Design review: a nanobody against a DUF2624 domain-containing protein

Target, a DUF2624 domain-containing protein from the Terrabacteria group: MNIYLISEYVNRLKKSDITYYAEKQGISLDKEEIELIYNYIKKDYKTIIYGNPKDILNEIKFKVKPLTYNKIENLYIKFKDKIDMFTQNIREG

Starting nanobody: QVQLQESGGGLVQAGGSLRLSCAASGRTYSIFILGWFRQAPGKEREFVAAIWVVNGITNYADSVKGRFTISRDNAKNTVYLQMNSLKPEDTAVYYCAALNLFFFLFAEVYWGQGTQVTVSS

The site is mostly helical and hydrophobic. The nanobody's CDR3 lies against target Tyr9, Tyr21, Ile41, Ile48 and Phe79, while all three CDRs and the framework gather around target Phe86. Numbering is sequential along each chain, not by an antibody scheme. All structures and binding changes here are computed predictions, not observations. Each design mutates the parent sequence, the best nanobody up to that point.

Design 1 is p.Ser30Leu/p.Phe32Leu, in CDR1. Ser30 has no steady contact, while Phe32 touches target Ile6, Ile49, Phe79 and Ile83. The predicted binding call is a gain, and both mutations carry forward. Leu30 takes over target Ile6 and Leu32 keeps Ile49 and Phe79, so two leucines may fit this patch better than one ring.

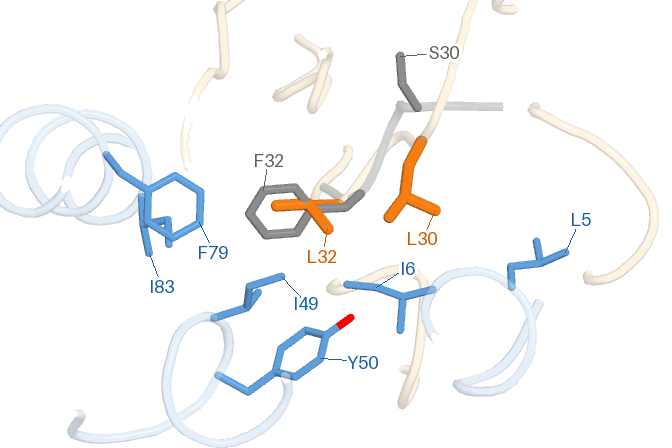
The p.Ser30Leu/p.Phe32Leu side chains, old in gray and new in orange, with target Ile6, Ile49 and Phe79 in blue. Each close-up shows one of several predicted models, with close polar atoms joined by dashes; the text counts only contacts that most of the models share.

Design 2, p.Leu101Val/p.Phe103Lys, alters CDR3, where Leu101 grazes target Ile49 and Phe79, and Phe103 rests on target Leu13, Asp17, Ile18 and Tyr21. Modelled binding comes out weaker than for the parent sequence. Val101 meets target Phe79, and Lys103 forms a salt bridge with Asp17 but leaves Ile18. The charge pair may not repay the lost hydrophobic burial.

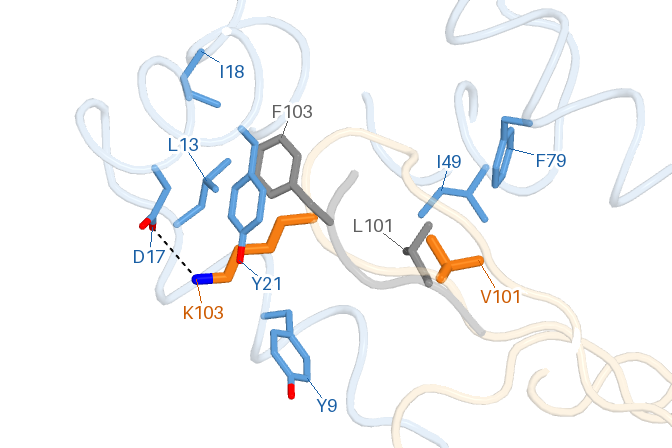
p.Leu101Val/p.Phe103Lys with target Asp17, Ile18 and Phe79.

Design 3, p.Ala50Asn/p.Val53Phe/p.Asn59Glu, changes CDR2 residues touching target Phe86, Met1 and Ile90, respectively. It loses on predicted affinity. The pose shifts: Asn50 hydrogen-bonds to the target's Phe86 backbone, Phe53 meets Ile3 and Glu59 skims Thr87. Polar bulk beside Phe86 may be unwelcome.

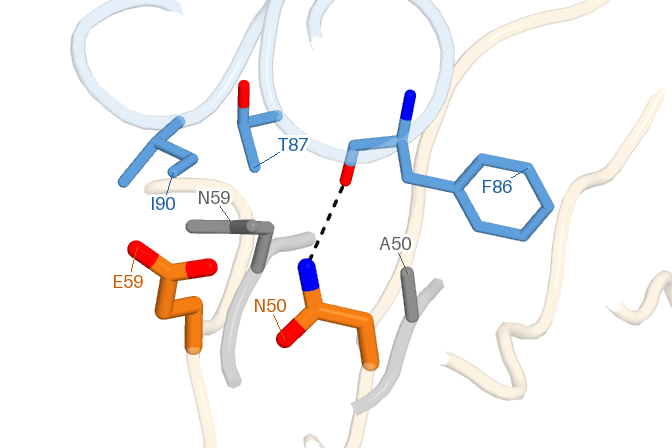
p.Ala50Asn/p.Asn59Glu with target Phe86, Thr87 and Ile90.

Design 4, p.Leu30Pro/p.Leu32Phe, replaces the leucines covering target Ile6, Ile49 and Phe79. The computed call is a loss. Pro30 adds target Tyr9, and Phe32 adds Ile6, Tyr50 and Ile83, so contacts do not explain it. Proline may strain the loop.

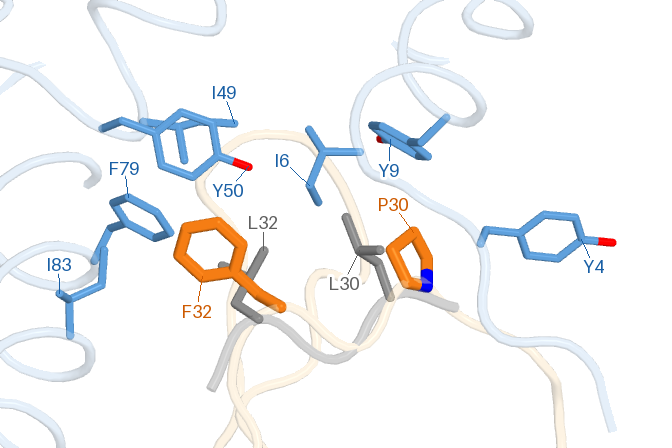
p.Leu30Pro/p.Leu32Phe with target Ile6, Tyr9 and Phe79.

Design 5 is p.Leu32Lys/p.Val54Ala. Leu32 lies on target Ile49 and Phe79, and Val54 on target Ile3 and Tyr50. Binding is predicted to weaken. Lys32 hydrogen-bonds to the target's Ile49 backbone but sits against Phe79 and Ile83, probably a costly place for a charge. Ala54 loses target Ile3.

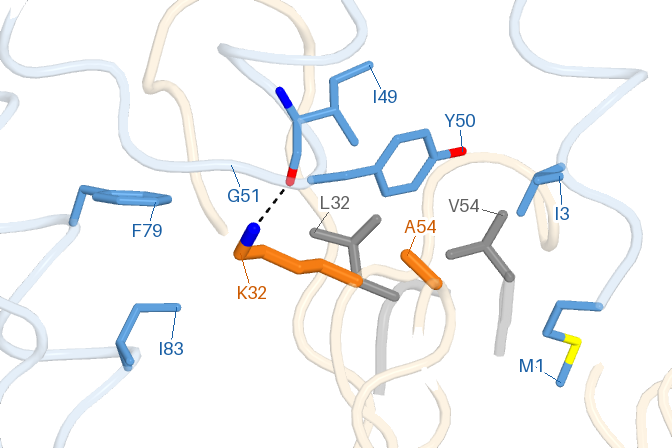
p.Leu32Lys/p.Val54Ala with target Ile3, Ile49 and Phe79.

Design 6 is p.Leu30Trp/p.Phe104Trp. Leu30 touches target Ile6, and Phe104 sits among target Ile41, Tyr45, Ile48 and Ile49. The variant trails the parent sequence on modelled affinity. Trp30 adds target Tyr9, while Trp104 keeps Ile41 but trades the others for Ile37 and Ile72, perhaps being too large for the original seat.

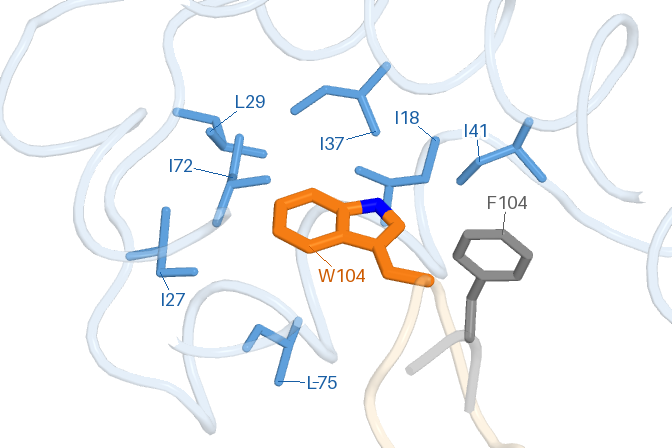
p.Phe104Trp with target Ile37, Ile41 and Ile72.

Design 7 is p.Val53Pro/p.Leu99Phe. Val53 contacts target Met1, and Leu99 contacts target Lys82, Ile83 and Phe86. The predicted call is a loss. Pro53 moves to target Ile3 and Phe99 adds Phe79. These contacts offer no clear cause.

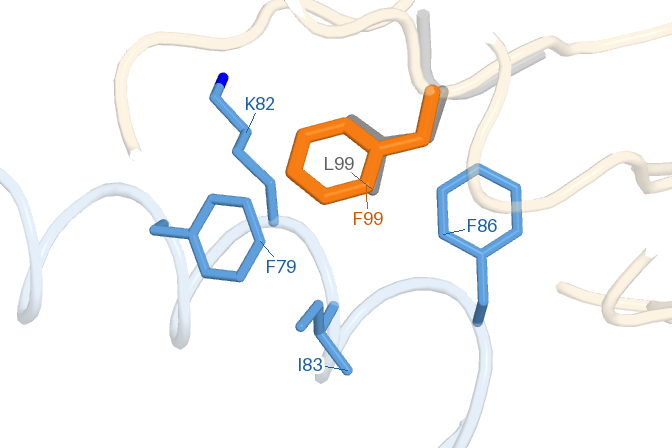
p.Leu99Phe with target Phe79, Lys82, Ile83 and Phe86.

Design 8 is p.Gly35Pro/p.Phe102Ile. Gly35 hardly reaches target Phe86, and Phe102 only brushes target Tyr9 and Tyr21. Computed binding comes out weaker. Pro35 presses on target Phe86, and the backbone hydrogen bond to target Tyr9 passes from binder Phe104 to Ile102. Proline may distort the strand beneath Phe86.

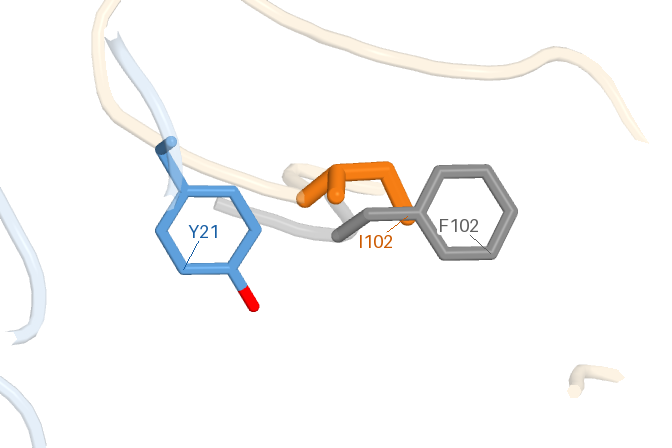
p.Phe102Ile with target Tyr21.

Design 9, p.Ile33Ser/p.Phe102Leu, changes the same loosely engaged Phe102 along with Ile33, which touches target Ile83 and Phe86. It ties on predicted affinity and is not kept. Ser33 retains only target Phe86 and Leu102 stays peripheral, suggesting that both positions tolerate smaller residues.

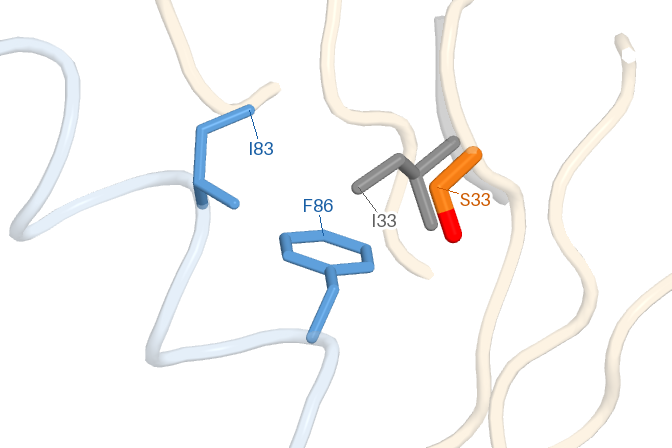
p.Ile33Ser with target Ile83 and Phe86.

Design 10 is p.Val54Met/p.Ala98Leu/p.Leu105Met. Val54 touches target Ile3 and Tyr50, Ala98 skims target Phe86, and Leu105 meets target Ile48, Tyr76 and Phe79. The modelled call is no change, so the parent sequence stands. Met54 drops target Ile3, Leu98 stays marginal, and Met105 exchanges target Ile48 for Leu75. Similar hydrophobic chemistry probably serves about equally well.

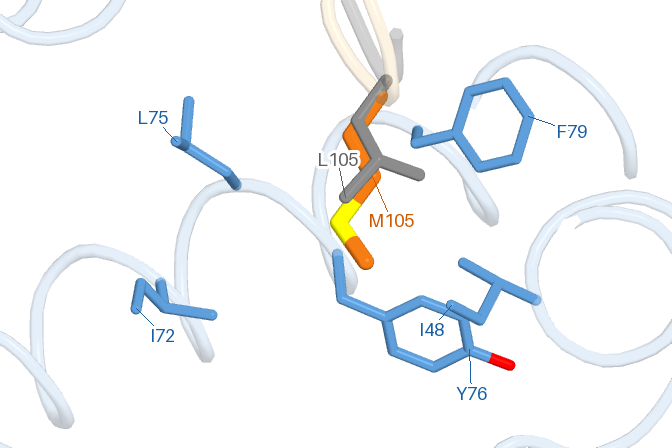
p.Leu105Met with target Ile48, Leu75, Tyr76 and Phe79.

Design 11 is p.Leu99Pro/p.Phe102Trp. Leu99 lies along target Lys82, Ile83 and Phe86, and Phe102 grazes target Tyr9 and Tyr21. Predicted binding comes out far weaker. Trp102 hydrogen-bonds to target Tyr21 and reaches Leu13 and Asp17, but Pro99 keeps only Phe86 and the pose shifts. Proline plausibly bends the base of CDR3.

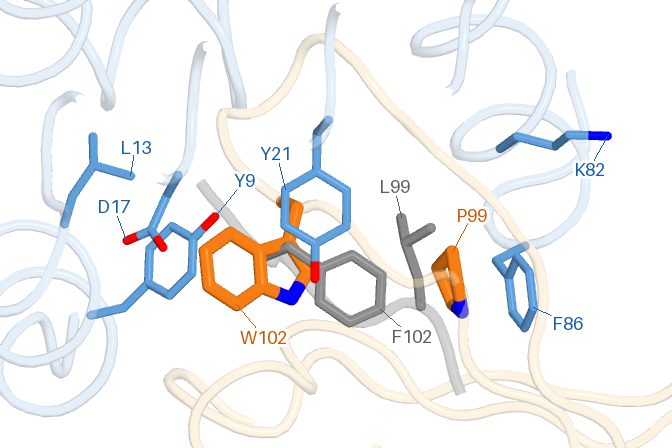
p.Leu99Pro/p.Phe102Trp with target Tyr21, Lys82 and Phe86, the old binder laid onto the new pose.

Design 12 is p.Asn59Leu/p.Val109Tyr. Asn59 touches target Ile90, and Val109 touches target Lys82, Met85 and Phe86. The variant loses heavily on computed affinity. Leu59 moves to target Thr87, while Tyr109 keeps its neighbors and hydrogen-bonds to the target's Lys82 backbone. The contacts leave this drop unexplained.

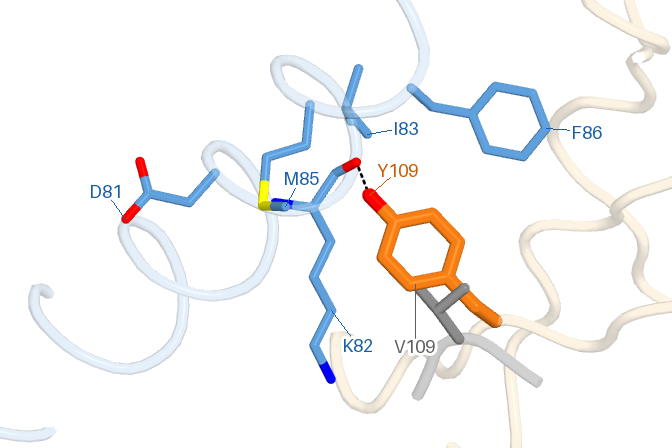
p.Val109Tyr with target Lys82, Met85 and Phe86.

Design 13 is p.Tyr29Asp/p.Phe102Leu/p.Phe104Ile. Tyr29 has no steady partner and Phe102 is peripheral. Phe104 contacts target Ile41, Tyr45, Ile48 and Ile49, its backbone bonding to Tyr9. The predicted call is a gain, and all three carry forward. Asp29 and Leu102 scarcely touch the target, and Ile104 keeps just target Ile41 and Ile49. A compact side chain may settle better there, though no single mutation can take the credit.

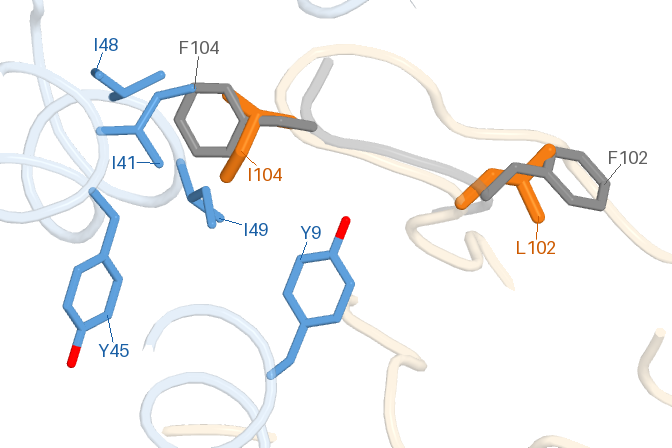
p.Phe102Leu/p.Phe104Ile with target Tyr9, Ile41 and Ile49.

Design 14, p.Ile33Glu/p.Ala50Phe, changes two neighbors of target Phe86, the first also touching Ile83. Binding is expected to be far weaker. The variant cannot be placed reliably on the target, so its contacts are unknown. Charge and bulk may together spoil the pocket for Phe86.

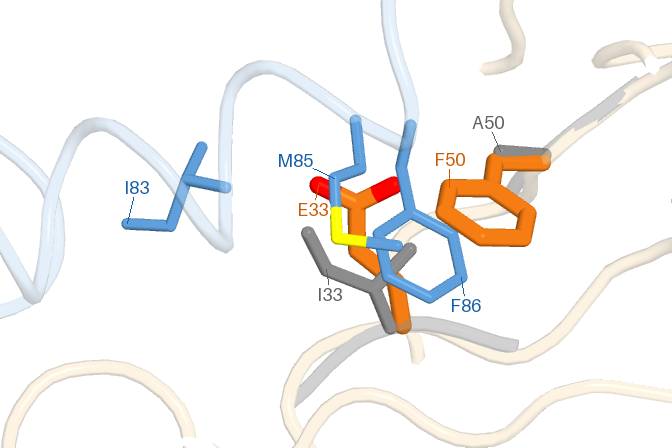
p.Ile33Glu/p.Ala50Phe laid onto the earlier pose, with target Ile83, Met85 and Phe86.

Design 15 is p.Leu30Trp/p.Ile33Trp/p.Leu105Val. Leu30 covers target Ile6 and Tyr9, Ile33 target Ile83 and Phe86, and Leu105 target Ile48, Leu75, Tyr76 and Phe79. It falls far behind on predicted affinity. The tryptophans find other partners but abandon target Ile6 and Ile83, and Val105 retains only Phe79. Valine may be too short and the rings too large.

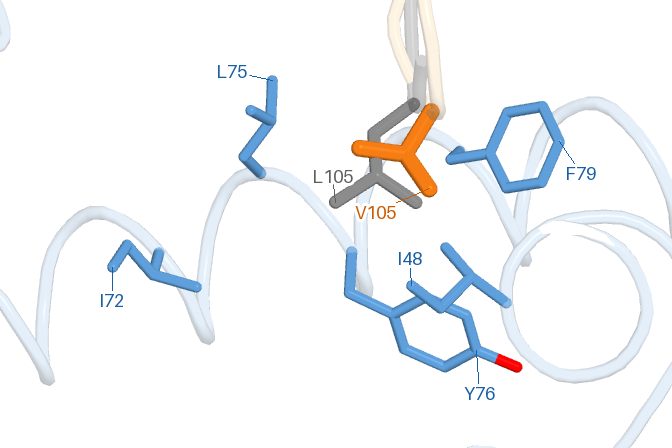
p.Leu105Val with target Ile48, Leu75, Tyr76 and Phe79.

Design 16, p.Ile57Lys/p.Asn100Arg, changes CDR2 and CDR3 residues without steady target contacts. The computed call is a gain, and both are kept. Neither new residue makes a steady contact either, so any explanation, such as longer-range electrostatics, is speculative.

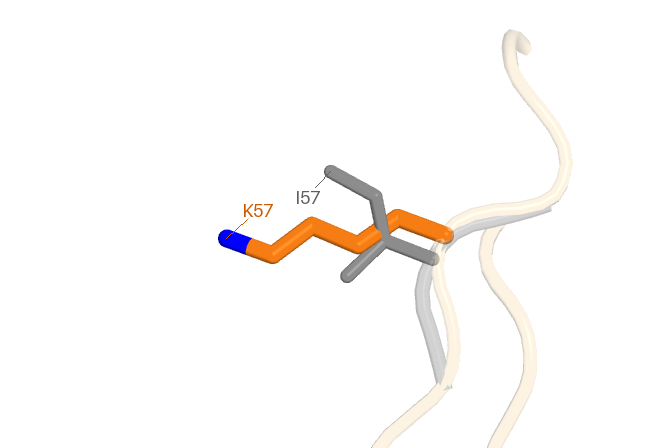
p.Ile57Lys, with no target residue near enough to draw.

Design 17 is p.Val54Ile/p.Phe103Pro. Val54 touches target Tyr50, and Phe103 spans target Leu13, Asp17, Ile18 and Tyr21. Modelled binding comes out far weaker. Ile54 holds target Tyr50, but Pro103 reaches only Tyr9 and Tyr21, and binder Ile104 leaves target Ile41 and Ile49. Proline probably reshapes the loop tip.

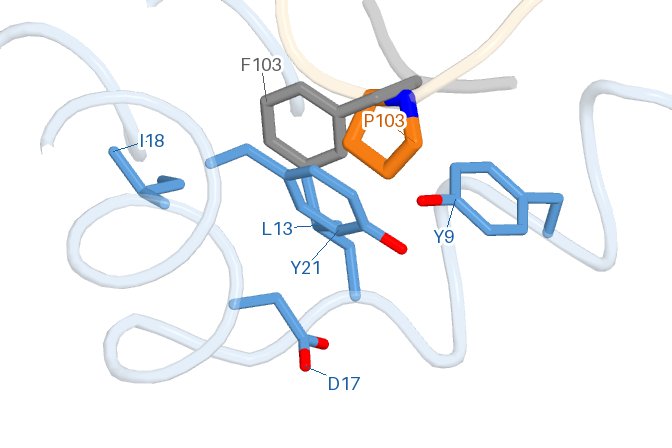
p.Phe103Pro with target Tyr9, Leu13, Ile18 and Tyr21.

Design 18, p.Leu30Thr/p.Phe103Tyr, changes that same ring and the leucine on target Ile6 and Tyr9. It ties on predicted affinity and is not adopted. Thr30 keeps only target Ile6, and Tyr103 only Tyr21. An aromatic ring against Tyr21 may be sufficient.

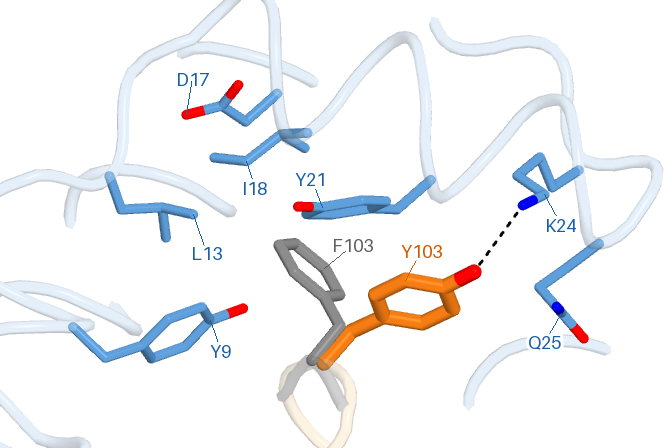
p.Phe103Tyr with target Leu13, Ile18 and Tyr21.

Design 19 is p.Ala50Gly/p.Phe106Asp. Ala50 contacts target Phe86, while Phe106 only brushes target Gln25 and Phe79. The predicted call is a gain, and both are kept. Gly50 eases away from target Phe86, Asp106 hydrogen-bonds to target Tyr21, and binder Trp52 picks up target Thr87. Replacing an underused ring with a polar partner may help, as may extra room for Phe86.

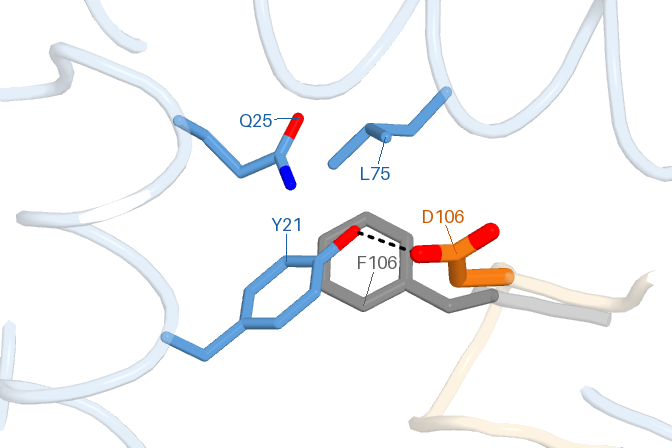
p.Phe106Asp with target Tyr21, Gln25 and Leu75.

Design 19 is the overall best, predicted to bind far better than the starting nanobody: QVQLQESGGGLVQAGGSLRLSCAASGRTDLILILGWFRQAPGKEREFVAGIWVVNGKTNYADSVKGRFTISRDNAKNTVYLQMNSLKPEDTAVYYCAALRLLFILDAEVYWGQGTQVTVSS

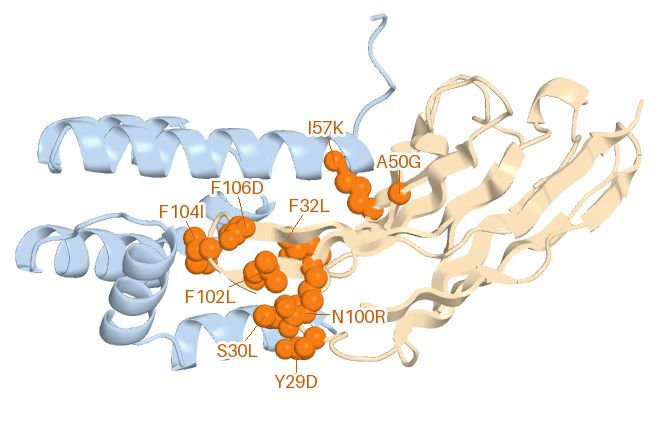
The final complex, with the target pale blue, the binder pale orange and side chains changed from the start as orange spheres.

The predictions favor a close hydrophobic enclosure for target Phe86, built from binder Ile33, Phe37, Phe47, Ala97, Leu99 and Val109, with a very small residue at 50. They favor medium aliphatic side chains elsewhere: Leu30 on target Ile6 and Tyr9, Leu32 on target Ile49 and Phe79, Ile104 on target Ile41 and Ile49, and leucine or methionine at 105 on target Tyr76 and Phe79. Target Tyr21 appears best served by an aromatic residue at binder 103 and a hydrogen-bonding aspartate at 106. Charges are also accepted at binder 29, 57 and 100, away from close packing.

The predictions disfavor prolines in the binding loops, charges at binder 32, 33 and 103, and larger rings at 30, 33, 50, 99, 104 and 109. Each was tried alongside other mutations, so these remain inferences. An added hydrogen bond or salt bridge does not by itself signal better predicted binding.